Editing a minibinder against an Mtc1 family protein

The target was an Mtc1 family protein from Actinomycetota, or possibly one domain of it.

Target sequence: MAWEWRFEKADGTTTEPSQDPGDFGTQGDAESWIGEIWGELLDEGVDQVTLLEDGREIYGPMSLHSALDE

Starting binder: SLRNLIERIAQSREKLFMVIFQTQQALAALGVLSKTLQNIVDNARSETLSLYDEGKTDEAAESLMSFFEKVFAKLSDDNRKKIMKIIRRLA

Predicted structure:
Amino acid sequence: MAWEWRFEKADGTTTEPSQDPGDFGTQGDAESWIGEIWGELLDEGVDQVTLLEDGREIYGPMSLHSALDE
Amino acid sequence: SLRNLIERIAQSREKLFMVIFQTQQALAALGVLSKTLQNIVDNARSETLSLYDEGKTDEAAESLMSFFEKVFAKLSDDNRKKIMKIIRRLA
Repeated sequence: MAWEWRFEKADGTTTEPSQDPGDFGTQGDAESWIGEIWGELLDEGVDQVTLLEDGREIYGPMSLHSALDE
Repeated sequence: SLRNLIERIAQSREKLFMVIFQTQQALAALGVLSKTLQNIVDNARSETLSLYDEGKTDEAAESLMSFFEKVFAKLSDDNRKKIMKIIRRLA
């Protein structure tokens, strides 16, 4: 089972950040990684991420921008 | 009540992850995400989601409740209200 993030601009088009880790062996590892690196992804111009399992969308898009100001 | 909101969130793995992640983002945006709070966030993410994945949904809800108690203990009243807004949206 391969867990990976798809990195996206706000309009949903795919982007390729330099920090792309490839696949994770578990969903928890993918989620731990995004919790560590989301600020750096935002600095590279990634706006949102979608979680995939074996190419199937599990959830997303999840915005990397704070929800404080709706 | 906070407990009722948490129990509703604990019905969805995605919501459990999202409430912890969006709280982390909010703490950073508010300028209050200290090393101590970052450790609390990291531990809560791992513990809560592992419990949920083991089918221990009630324990996952308690883990999330404990997380917010620790976070709220470190926040001003104004910042607690902002975090509550995130919780209410996801529930």

All structures and effects on binding described here were predicted by computer rather than measured.

1. The first mutant combined E14→K and D42→A. In the starting binder, E14 on helix 2 rested against the target's Y59, while D42 on helix 3 had no lasting contact with the target. The pair was predicted to strengthen binding and became the baseline. K14 still lay against Y59 and A42 stayed out of contact, so the contacts did not explain the gain. A less negative binder may have suited this acidic target, but neither edit could be credited alone.

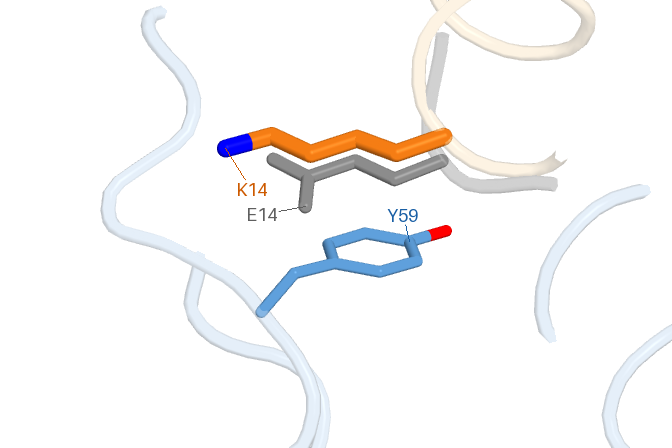
E14→K beside the target's Y59, with the old side chain in gray, the new one in orange and the target residue in blue. Here and below, any dashes link polar atoms that lie close in one sampled model; the discussion ignores those that don't recur across predictions.

2. N4→D changed a helix 1 residue that made no consistent contact with the target. Computed binding stayed about the same, and the baseline kept N4. The aspartate did not engage the target either, which probably explained why its charge mattered so little.

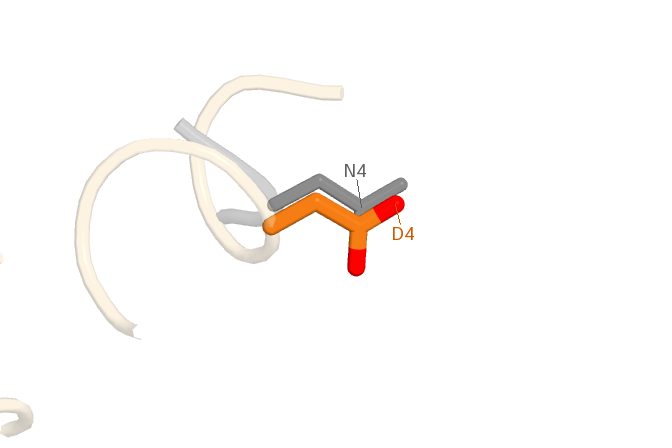
N4→D, with no target residue near enough to be drawn.

3. R13→D replaced a helix 2 arginine that leaned on the target's Q27 and formed a salt bridge with its E31. The mutant came out far behind in the prediction and was dropped. D13 hydrogen-bonded to Q27, but it also put a negative charge close to E31. The likely cost was the lost salt bridge, compounded by repulsion between the carboxylates.

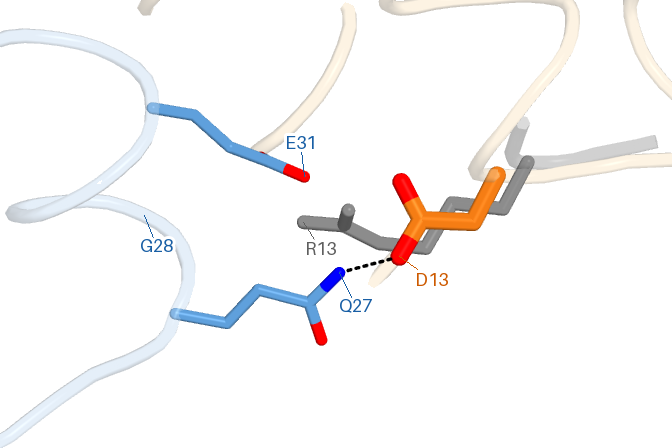
R13→D with the target's Q27, G28 and E31.

4. R13→W was paired with A26→T. In the baseline, R13 met the target's Q27 and E31, and A26, farther along helix 2, touched its L68. Together the edits were predicted to weaken binding greatly, and neither was kept. W13 lay against Q27 and E31 and hydrogen-bonded to the latter, while T26 still reached L68. A neutral indole was plausibly a poor substitute for a positive charge beside E31, although the threonine could have contributed.

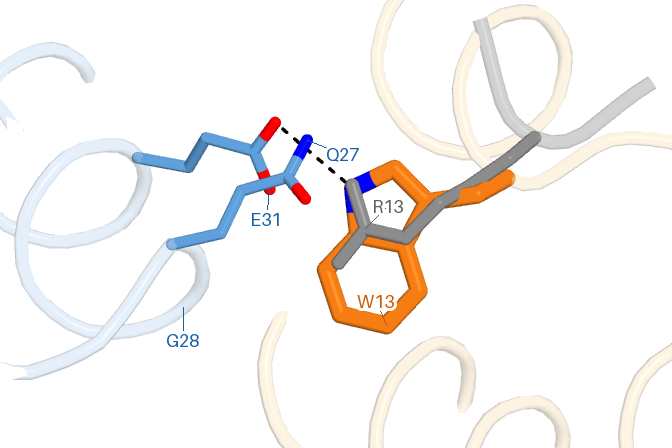
R13→W with the target's Q27, G28 and E31.

5. A26→F came with R89→F. A26 sat against the target's L68, and R89 on helix 5 hydrogen-bonded to the backbone of the target's A67 and lay along E70 in a salt bridge. Computed binding went down, so the baseline stood. F26 still touched L68, but F89 had no stable partner. The binder's I86 gained contact with L68 as its L30 lost it, and its F21 parted from the target's I34. The larger ring at 26 may have shifted the packing, though its effect could not be separated from removing the arginine.

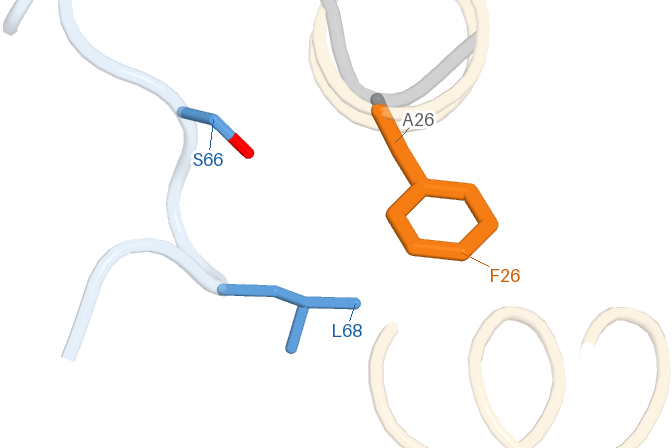
A26→F near the target's S66 and L68.

6. Q25→D and R89→W were made together. Q25 on helix 2 nestled against the target's W38 and S66 and hydrogen-bonded to the backbone of its loop residues S63 and L64, while R89 reached A67 and E70. This mutant was predicted to bind worse and was set aside. D25 stayed against W38 and S66 and gained a hydrogen bond to W38, but lost the backbone bonds. W89 made no lasting contact, and the binder's F21 lost the target's I34 and G35. Aspartate is shorter than glutamine and has no side-chain donor, which may explain the release of the loop, but either edit could have caused the decline.

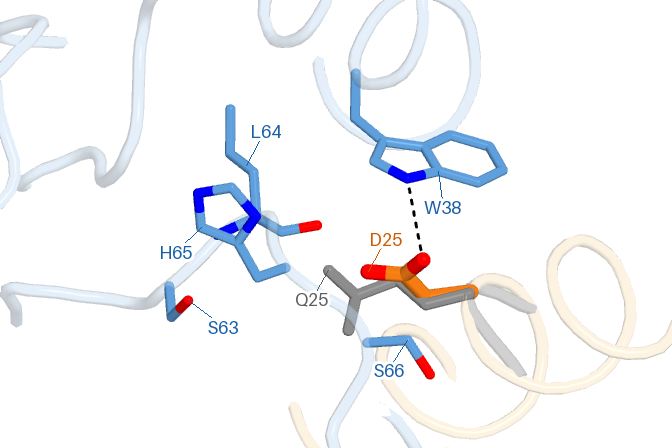
Q25→D among the target's W38, S63, L64, H65 and S66.

7. R13→L was combined with K82→L. R13 was the partner of the target's Q27 and E31, whereas K82 on helix 5 only grazed its L68. The pair was predicted to be very harmful and was discarded. L13 kept Q27 but lost E31, and L82 settled against L68. The binder's R45 picked up a hydrogen bond to the target's G35 backbone and a salt bridge to E36, while its F21 lost I34. K82→L was not tested alone, but every replacement of R13 had removed the salt bridge to E31, making that the likeliest common cause.

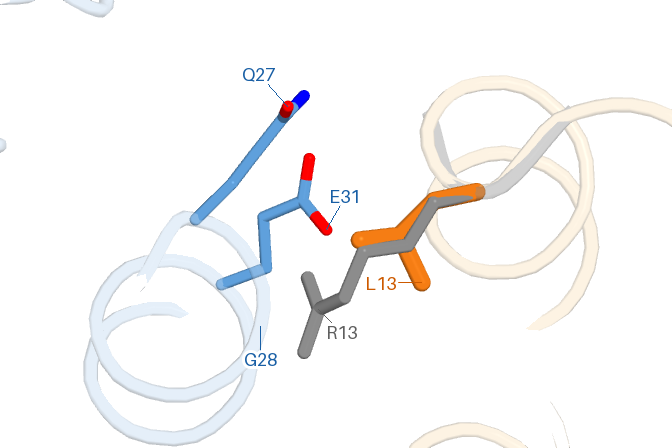
R13→L with the target's Q27, G28 and E31, the old binder superimposed on the new pose.

8. R45→L altered a helix 3 residue that, in the baseline, only brushed the target's E31, S32 and G35. Computed binding fell sharply, and R45 stayed. L45 remained at the fringe of E31 and S32. Elsewhere, the binder's Q25 lost its bond to the target's S63 backbone and R89 lost its salt bridge to E70, while Q22 gained a bond to the target's A67 backbone and I86 met L68. The faint local contacts hardly explained so large a drop, but the arginine may have supplied longer-range attraction to this acidic target helix.

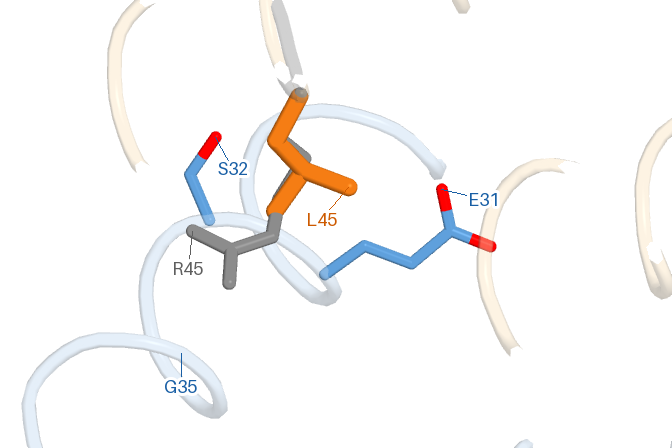
R45→L facing the target's E31, S32 and G35.

9. R45→Y put an aromatic ring in place of the same arginine, at the edge of the target's E31, S32 and G35. It came out behind in the prediction and was not carried forward. Y45 rested on G35, where the absence of a side chain leaves the helix backbone exposed. That contact may have made tyrosine less costly than leucine, while both results were consistent with a preference for positive charge.

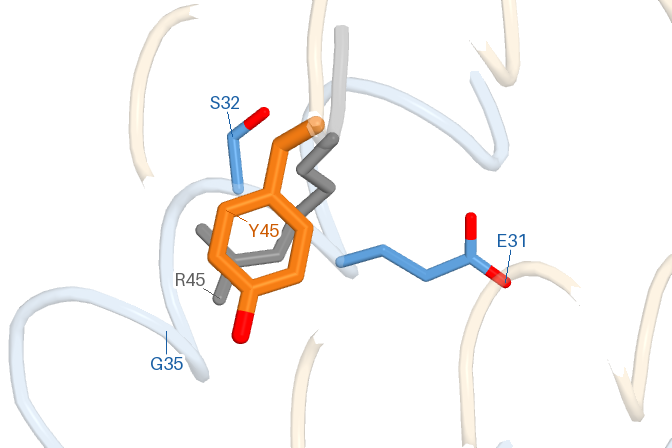
R45→Y facing the target's E31, S32 and G35.

10. Q25→Y and A28→F changed two helix 2 residues that both touched the target's W38, with Q25 also holding its loop at S63, L64 and S66. The mutant was predicted to bind far worse, leaving the baseline unchanged. It could not be placed reliably on the target, so its new contacts were unknown. Two large rings may have crowded the space around W38, but neither could be singled out.

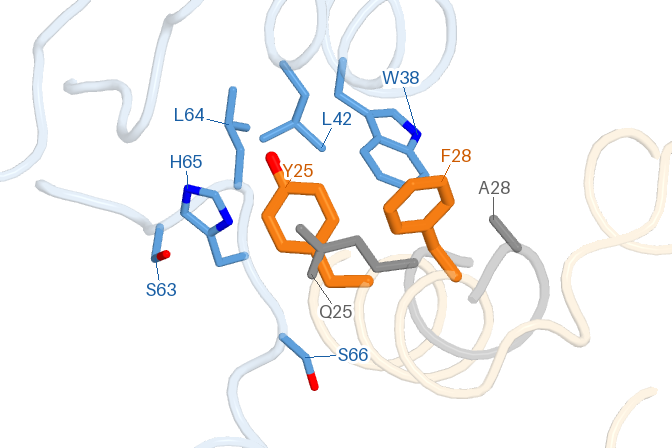
Q25→Y and A28→F with the target's W38, L42 and loop residues S63 to S66.

11. F21→N was made alongside R89→A. F21, in the middle of helix 2, sat among the target's I34, G35, W38, M62 and L64, and R89 contacted its A67 and E70. Predicted binding weakened greatly, and both edits were dropped. Here too the modelled complex was too uncertain for contacts to be read. A small polar amide would be expected to fill that hydrophobic pocket poorly, although this mutant did not separate the two edits.

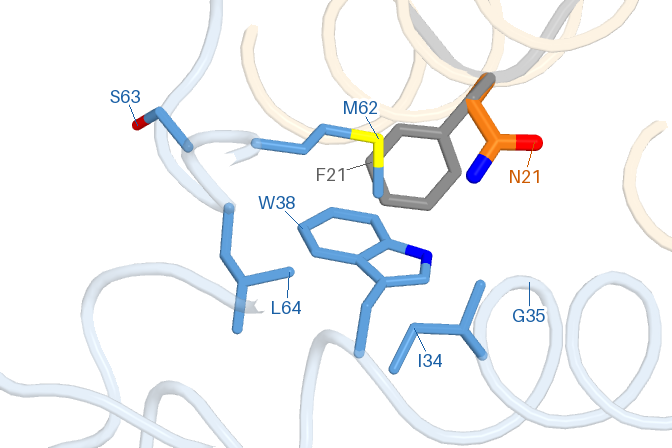
F21→N with the target's I34, G35, W38, M62, S63 and L64.

12. Q24→Y replaced a helix 2 glutamine that hydrogen-bonded to the backbone of the target's G35. The prediction put this mutant far behind, so Q24 was retained. Y24 leaned on the target's W38 instead of making the backbone bond, and the binder's R89 lost its salt bridge to E70. Aromatic packing apparently could not make up for a well-placed hydrogen bond, or the ring was too bulky for the site.

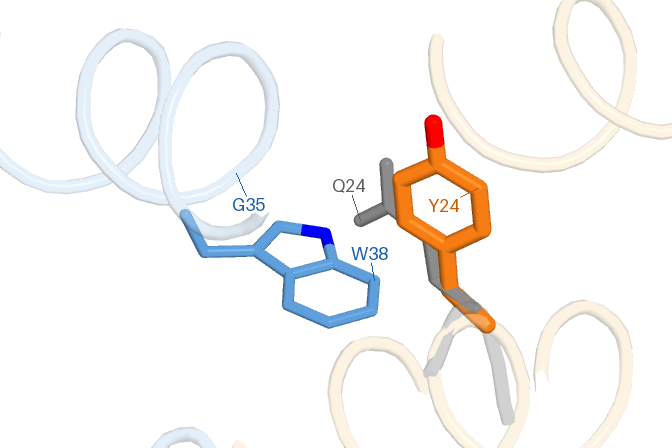
Q24→Y beside the target's G35 and W38.

13. M18→I and Q22→E were both on helix 2, where M18 lay against the target's M62 and Q22 just reached its A67. Computed binding went up, and both edits joined the baseline. I18 now only skimmed M62, E22 remained marginal at A67, and the salt bridge from the binder's R89 to E70 disappeared. These contacts did not account for the gain, and neither edit was isolated. The result did suggest that the E70 salt bridge was dispensable, and thus a weak explanation for earlier losses.

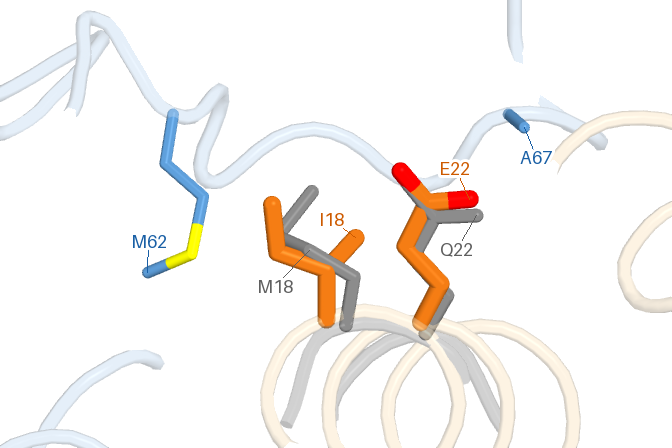
M18→I and Q22→E with the target's M62 and A67.

14. L90→N changed a residue near the end of helix 5 that had no regular contact with the target. The edit was predicted to be helpful and was carried into the baseline. N90 did not engage the target either, but its neighbour R89 now rested against the target's A67. The benefit may have been indirect, through a small adjustment of the helix end.

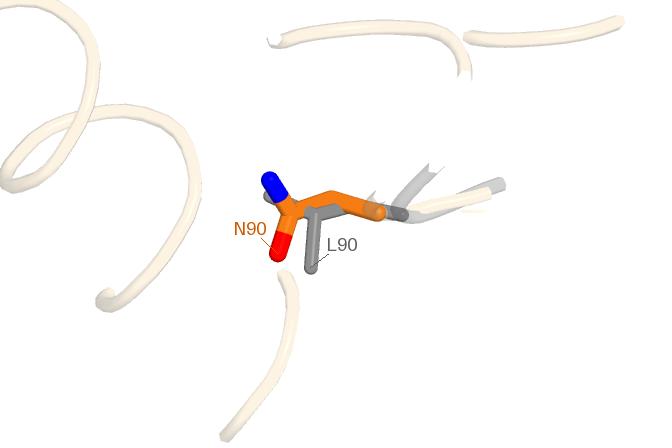
L90→N, with no target residue near enough to be drawn.

15. I6→V on helix 1 was combined with S50→D on helix 3, and neither original residue had a steady partner on the target. The pair was predicted to be harmless but brought no clear gain, so the baseline remained as it was. V6 and D50 also stayed off the interface, which was probably why they made little difference.

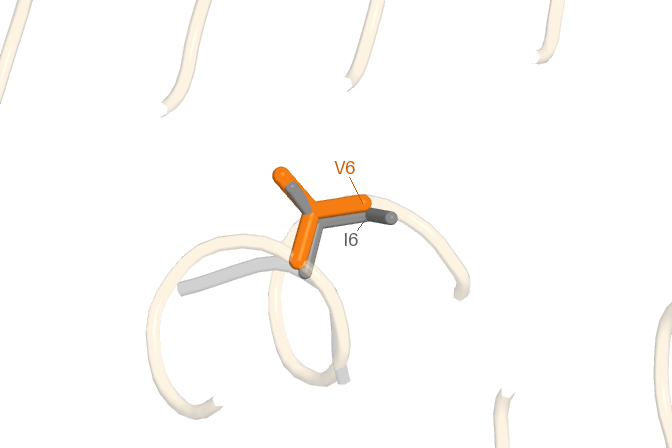
I6→V, with no target residue within drawing range.

16. F21→S replaced the ring that sat among the target's I34, G35, W38, M62 and L64. Computed binding dropped steeply, and the edit was rejected. Of those partners, S21 kept only M62. The binder's F17, Q24 and Q25 found new packing against the target's W5, W38 and L64, respectively, but Q25 lost its bond to the L64 backbone and its contact with S66. As a lone edit, this supported what F21→N had suggested: the pocket probably needed a large hydrophobic side chain.

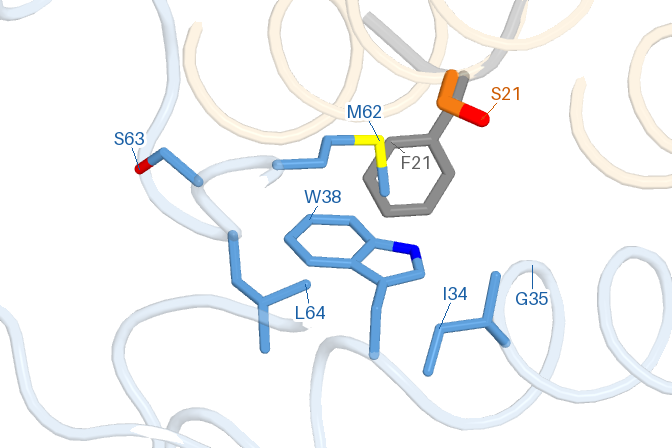
F21→S with the target's I34, G35, W38, M62, S63 and L64.

The best design overall was mutant 14, which carried E14→K, M18→I, Q22→E, D42→A and L90→N. It was predicted to bind far better than the starting binder, and its interface was modelled with confidence.

Final binder: SLRNLIERIAQSRKKLFIVIFETQQALAALGVLSKTLQNIVANARSETLSLYDEGKTDEAAESLMSFFEKVFAKLSDDNRKKIMKIIRRNA

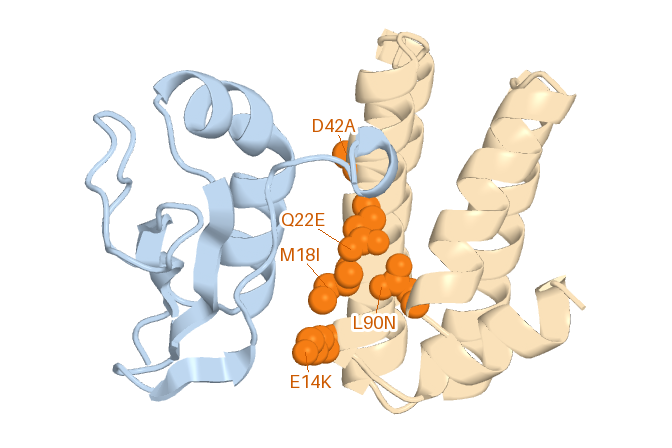
The whole final complex, with the target in pale blue, the binder in pale orange and the side chains that differ from the start as orange spheres.

The predictions favored a binder whose helix 2 carried most of the interface. At its centre were two aromatic side chains: F21 filled the pocket formed by the target's I34, G35, W38, M62 and L64, and F17, which was never edited, covered its E31, I34, Y59 and M62. Around them, the predictions favored an arginine at 13 to pair with the target's E31, and glutamines at 24 and 25 to hydrogen-bond to its backbone at G35, S63 and L64. On helix 3, arginine was preferred at 45 despite its light contacts, possibly for its charge.

At the edges of the final interface, the binder's K14 met the target's Y59, its A28 met W38, its A26, L30 and K82 gathered around L68, and its R89 rested on A67. The predicted gains came from edits at the rim or outside the interface that left the central residues intact. The changes to avoid, by these predictions, were a small polar residue at 21, an acidic or neutral one at 13, an uncharged one at 45 and a bulky ring at 24. Replacing Q25 or R89 and enlarging A26 or A28 also looked unfavorable, though that evidence came only from paired edits.